# Side-chain requirements for a minibinder against an IPExxxVDY family protein

A surface that mixes hydrophobic side chains with carboxylates poses a chemical dilemma: a binder must cover the former without stripping water from the latter and leaving them unpaired. The site studied here, on an IPExxxVDY family protein from Crocinitomicaceae, was such a surface.

Target sequence: MAKHTLKLEDDFDFDLIGLCSHHSDYRLCWALNEYLELELRKSDEPYMVSGKKGEIISSHSFYEWIDEENMANYFLIKNKNNSQYLIPEKAQIDYFLVIQESGIVEIDDFLTRMKEISSILTAFIFDPHDLKSSNKLIF

The starting design was a 68-residue minibinder of two helices: MEETEEERRERIRRERRKQLIKDFKPQLKRKLEYLANNAGKMSKEQIAQYIRNILRGIKVFVIAMKKQ

Computed backbone of the complex, before any changes:
């Protein structure tokens, strides 16, 4: 009875940035692409959060980009849809920018440059280990 | 003697690609084992999202191989 499964979700392979912005997802995406030289595009499907029994609990606006030069994956996810939150313990955050396998990306520089964008009110770096809802973030 | 910034970035890109290629097979195996062991507890939507994650990893691997 040896089970080698489990714990895929215990180690987070991404950096998590919260963004506060009054702008729509497409306006924010455009600004991020322009200022940070990203190529985020809206995904064909929203980001879906499933309950323990597999039912869809919520869906969220979702943008993604594979940076082929630096081999990093970028995701932009809206936190709130209707009454549902991706990360409810951070309800004040409007969007999450996720950078997967970000070894070449200097996150502090990224944050500084983001704060210069007029569409972004503020930005925070979160440690996913400190968030109860981080198990919803599967990329 | 010292790397320029451009040389440093190119070295990091090369090492990143090498590491992605090296890690691909064990990562894929681990993800497939997880799916095989847990599919009975997963909804169709969870399975589909998990498979999309796997496909993204394959796409990244193919890109890394092409640039090697």
């Amino acid at each position: 009875m040896a089970k080698h499964t489990l714990k895929l979700e215990d180690d987070f392979d991404f950096d998590l940035i919260g963004l506060c912005s009054h702008h729509s997802d497409y306006r924010l995406c455009w600004a991020l692409n322009e200022y940070l030289e990203l190529e985020l595009r809206k995904s064909d499907e929203p980001y879906m959060v499933s309950g323990k029994k597999g039912e869809i609990i919520s869906s969220h606006s979702f943008y993604e980009w594979i940076d082929e030069e630096n081999m990093a994956n970028y995701f932009l996810i809206k936190n709130k849809n209707n009454s549902q939150y991706l990360i409810p313990e951070k309800a004040q955050i409007d969007y999450f920018l996720v950078i997967q396998e970000s070894g070449i990306v200097e996150i502090d520089d990224f944050l500084t440059r983001m704060k210069e964008i007029s569409s972004i009110l503020t930005a925070f770096i979160f440690d996913p280990h400190d968030l109860k809802s981080s198990n919803k973030l599967i990329f | 003697m010292e790397e320029t910034e451009e040389e440093r970035r190119e070295r990091i890109r090369r090492e990143r690609r090498k590491q992605l290629i090296k890690d691909f097979k064990p990562q894929l195996k681990r993800k497939l084992e997880y799916l095989a062991n847990n599919a009975g507890k997963m909804s169709k939507e969870q399975i589909a999202q998990y498979i999309r994650n796997i496909l993204r990893g394959i796409k990244v691997f193919v890109i890394a191989m092409k640039k090697q």

All structures were modelled, and the effect of each mutation on binding was computed rather than measured. Each mutant was built from and compared with the parent sequence, meaning the best design up to that point. Residues belong to the binder unless identified as the target's.

## The target-facing sides of the helices

The R17V/I63F mutant had lower predicted affinity. In the parent sequence, I63 lay against target E68 and M71, while R17 grazed target E69 and M71. The mutant could not be placed reliably on the target, so its contacts offered no explanation.

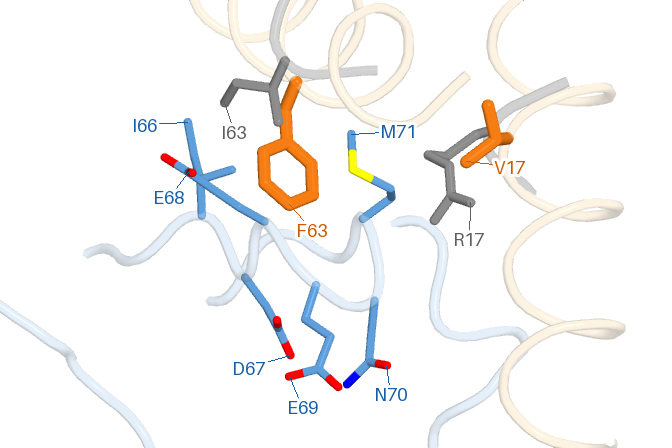
R17V/I63F overlaid on the parent pose near target E68, E69 and M71, with old side chains in gray, new ones in orange and target residues in blue. Throughout, dashed lines are the polar contacts of just the one model drawn; some don't hold up in repeat predictions, and the text doesn't count them.

With N53Y, predicted affinity increased greatly. N53 had touched target F139 and hydrogen-bonded to its backbone. Tyrosine gave up that bond but covered both I138 and F139 of the target, suggesting that broader hydrophobic contact was worth more, even though V60 parted from target M71. This mutant became the parent sequence.

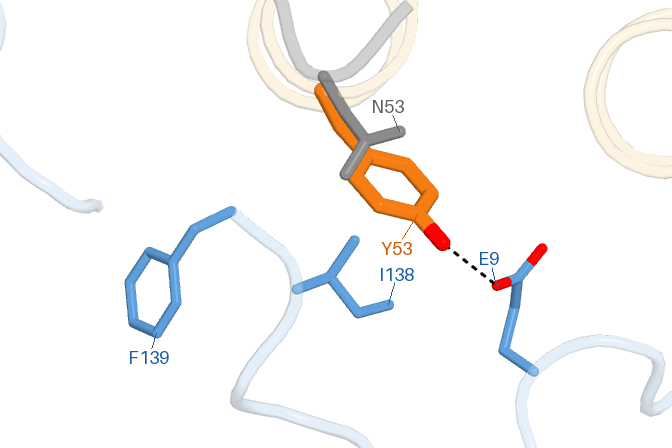
N53Y beside target E9, I138 and F139.

R17M/E45G was a poorer predicted binder. R17 had by now settled against target M71, and E45 against target M48 and I56, whereas their replacements only brushed the respective methionines. Either loss of packing could have been responsible, and glycine may also have destabilized the second helix.

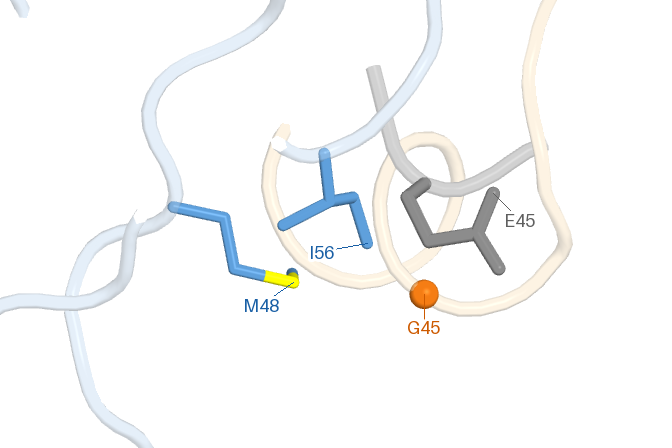
E45G beside target M48 and I56.

Q27K/S43T decreased predicted affinity sharply. Q27 had no stable partner, whereas lysine formed salt bridges with target D13 and E101; threonine, like serine, only skimmed the target loop around G54. The binder shifted, however, and E45, Q46 and Q49 lost contacts with target M48 and S50. The new ion pairs apparently did not repay that disruption.

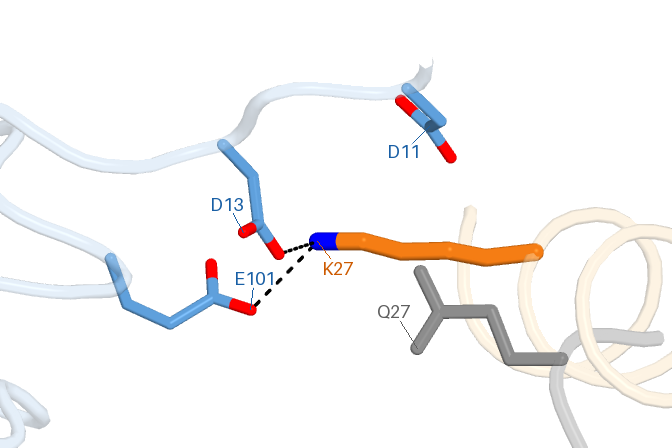
Q27K near target D11, D13 and E101.

Predicted affinity was much lower for Y53E. Glutamate still reached target I138 and F139, so the contacts alone did not explain the result. A carboxylate was probably a poor substitute for an aromatic ring on a hydrophobic patch bordered by acidic residues.

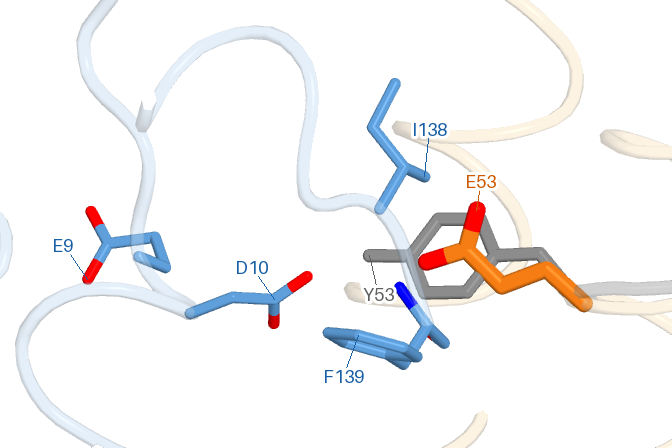
Y53E with target E9, D10, I138 and F139.

## The connecting loop and the interface margins

For S43T/E45I, predicted affinity was higher. Where serine had grazed target G54, threonine rested on it and hydrogen-bonded to target S50. Isoleucine retained glutamate's contacts with target M48 and I56 and added target S50, plausibly suiting this largely nonpolar patch better than a charge. Farther away, R16 gained a salt bridge to target E101. Neither mutation was tested alone, and both entered the parent sequence.

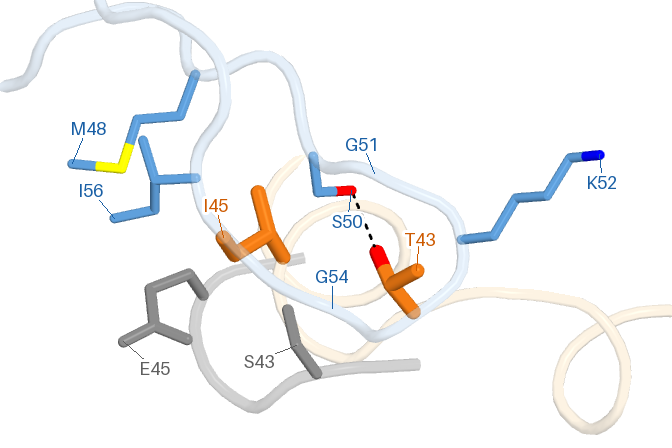
S43T/E45I with target M48, S50, G54 and I56.

The E5K/Q27K mutant was a poorer predicted binder. Position 5 made no lasting contact before or after. K27 paired with target E101, but Y34, Y50 and R52 lost contacts with target L8, D11 and F62, respectively. Again, a new salt bridge at position 27 came with losses elsewhere.

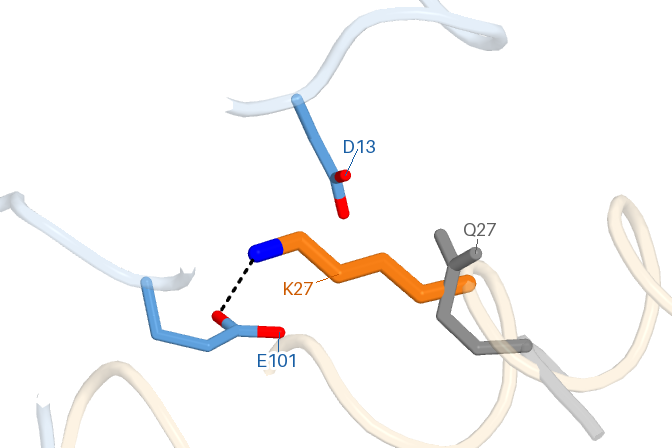
Q27K near target D13 and E101.

Q46E left predicted affinity essentially unchanged and was not retained. Both side chains made only glancing contact with target S50, so the added charge probably remained solvated.

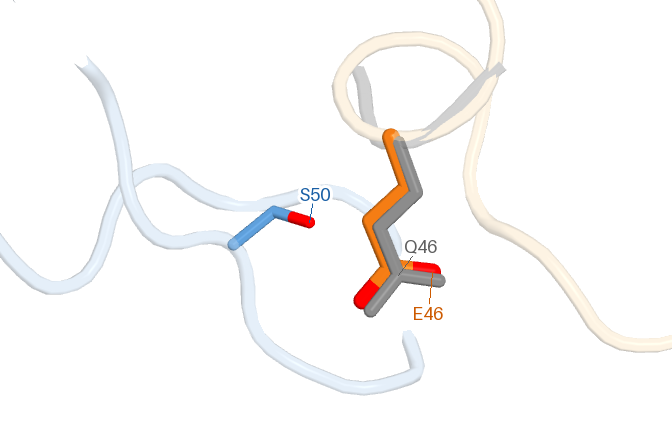
Q46E beside target S50.

I47V likewise made little difference to predicted affinity and was set aside. Neither residue engaged the target persistently, although R56 replaced R52 against target F62.

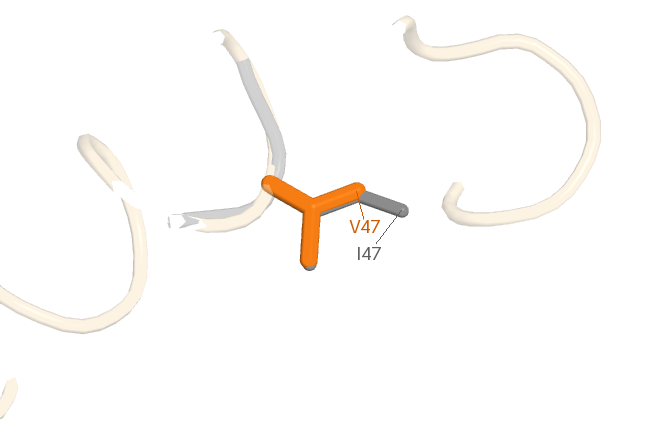
I47V, with no target residue near enough to be drawn.

Q46E/V60I was about as good a predicted binder as the parent sequence, which was kept. Position 46 stayed marginal, while position 60 exchanged target I66 for target M71, one hydrophobic partner for another. Gains and losses elsewhere may have cancelled.

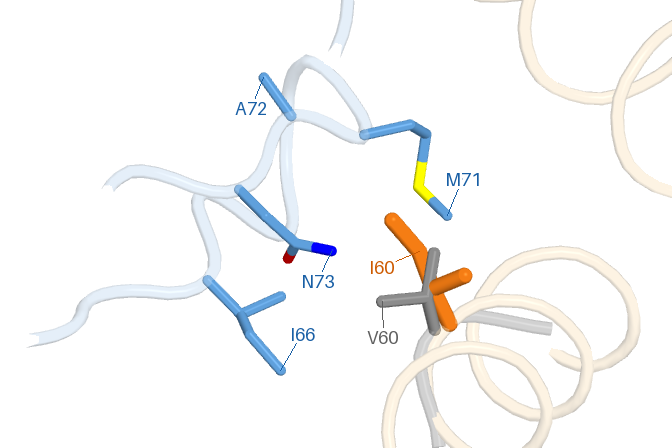
V60I with target I66, M71 and N73.

## The target's M71 region and C terminus

With A64E, predicted affinity decreased greatly. Alanine had scarcely reached target M71; glutamate pressed against it, the binder shifted, and R16 lost its salt bridge to target E101. A larger, negative side chain was probably hard to accommodate beside that methionine and target E68.

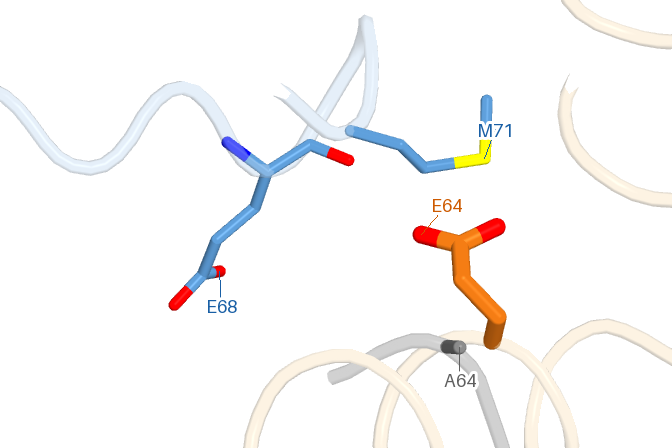
A64E beside target E68 and M71.

The double reversion I45E/Y53N gave a far poorer predicted binder. Position 45 let go of target M48 and S50, keeping only I56. Y53, which in this parent sequence also hydrogen-bonded to target D11, gave way to an asparagine confined to target F139. The result agreed with the earlier gains without separating the two positions.

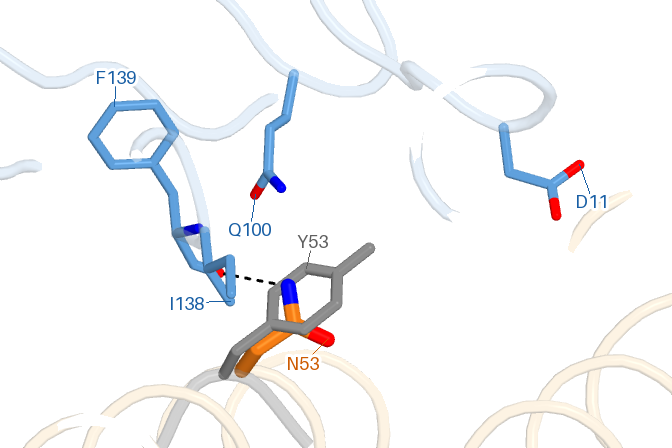
Y53N with target D11, I138 and F139.

R16V had much lower predicted affinity. Arginine had hydrogen-bonded to the target backbone at N70, M71 and E101 and formed a salt bridge with the last of these. Valine, short and without side-chain donors, made no stable contact, which suggested that this polar network had anchored the first helix.

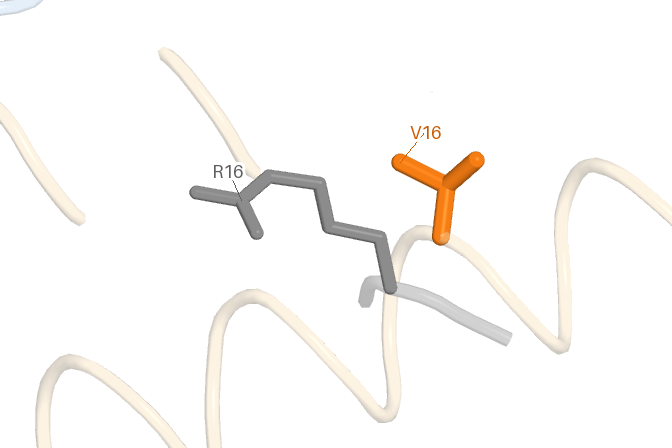
R16V, with the old binder overlaid on the new pose and no target residue near enough to be drawn.

Predicted affinity decreased with I63N. Asparagine hydrogen-bonded to target E68 but lost isoleucine's packing against target E68 and M71. The bond apparently did not compensate for the nonpolar contact, and the earlier phenylalanine mutant hinted that shape might matter too.

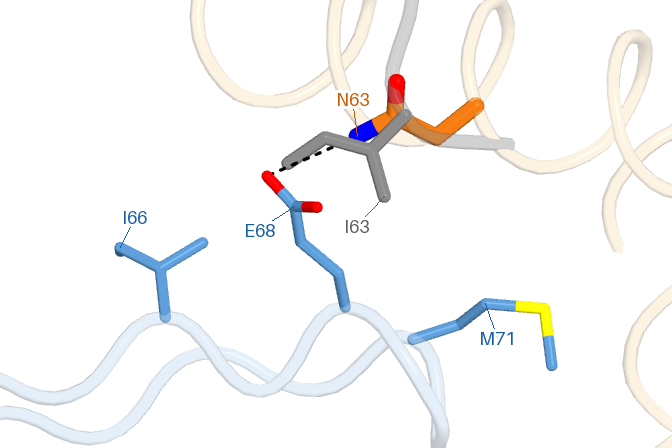
I63N with target I66, E68 and M71.

For R13N/R56M, predicted affinity was lower. R13 had formed a salt bridge with target E69 and a hydrogen bond with target N70, both of which asparagine merely brushed. At position 56, methionine gave up a salt bridge to target E64 and a hydrogen bond to the backbone of target F139, lying instead across target I66, N73 and F75. Lost charge pairing was a plausible cause, but could not be assigned to either position.

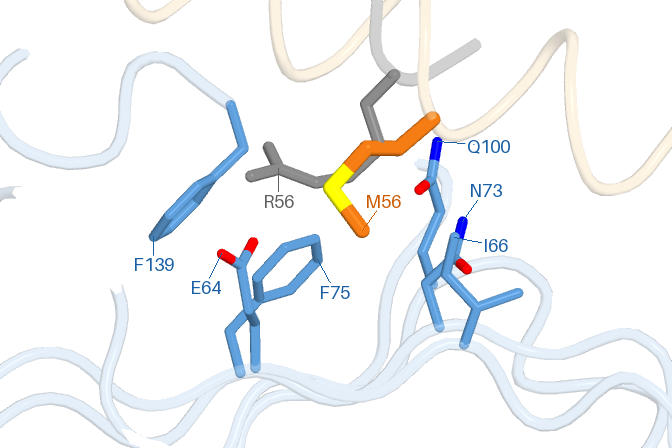
R56M with target E64, I66, N73, F75 and F139.

Y53V/R56L produced no appreciable change in predicted affinity and was not adopted. Valine still covered target I138 and F139, though without tyrosine's bond to target D11. Leucine lost the salt bridge to target E64 but rested on target I66, N73 and F75. Nonpolar packing, together with new contacts from Q49 and R52 to target I138, may have offset the polar losses.

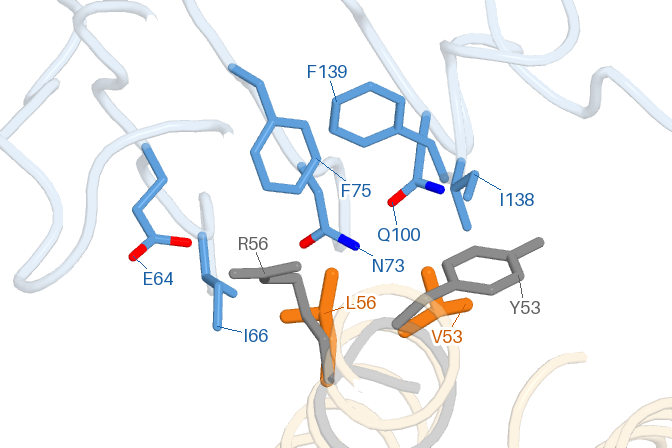
Y53V/R56L with target E64, I66, F75, I138 and F139.

The predicted affinity of R16Q/Y53K was also about level with that of the parent sequence, which remained in place. Glutamine only grazed the target loops that R16 had held. Lysine kept contact with target F139, bonded to its backbone and paired with target D13, while Q46, Q49 and Y50 moved onto target I138. Given the cost of R16V, these gains may have compensated for the missing arginine, or glutamine may simply have been better tolerated than valine.

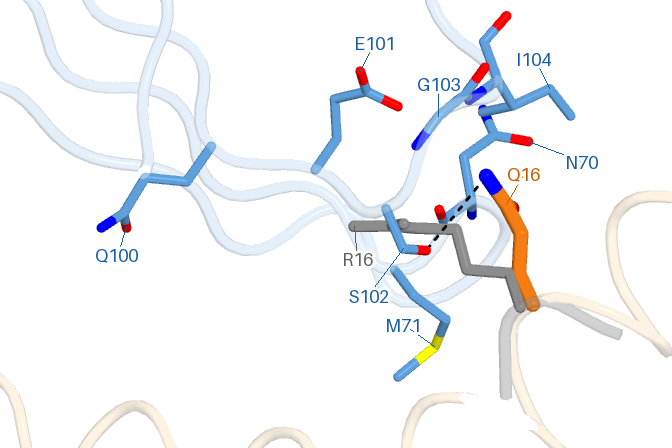
R16Q near target N70, M71, E101 and I104.

## The interface as a whole

The best design carried S43T/E45I/N53Y. It had a confidently modelled interface and much higher predicted affinity than the starting design.

Final sequence: MEETEEERRERIRRERRKQLIKDFKPQLKRKLEYLANNAGKMTKIQIAQYIRYILRGIKVFVIAMKKQ

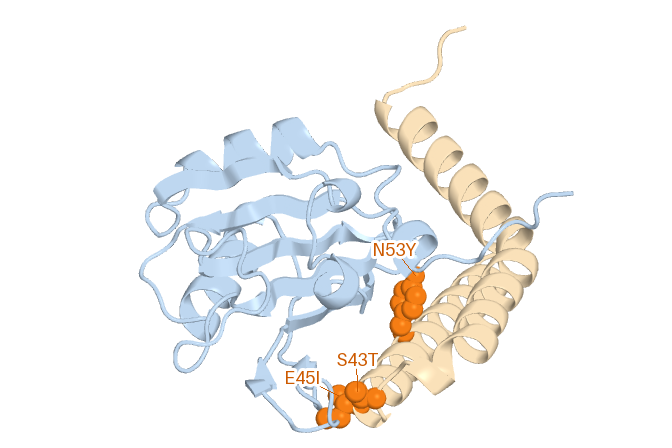
The final complex, with the target in pale blue, the binder in pale orange and the S43T/E45I/N53Y side chains as orange spheres.

The predictions favored a binder that covered the target's hydrophobic patches and met the surrounding acids with arginines. Tyrosine at position 53, against target I138 and F139, gave the clearest gain, although valine and lysine were each tolerated alongside a second mutation. Threonine at 43 and isoleucine at 45 together suited the target surface around M48, S50 and I56, and isoleucine was preferred at 63, beside target M71. Arginine was favored at 16, where it could reach the target backbone and E101. Arginines at 13 and 56 paired with target E69 and E64, though leucine could serve at 56 in combination with Y53V. Positions 46, 47 and 60 accepted conservative changes.

The predictions disfavored glutamate at 53 or 64, asparagine at 53 or 63, and valine at 16. On the weaker evidence of double mutants, they also argued against glycine at 45 and against lysine at 27, whose new salt bridges were accompanied by the loss of established contacts.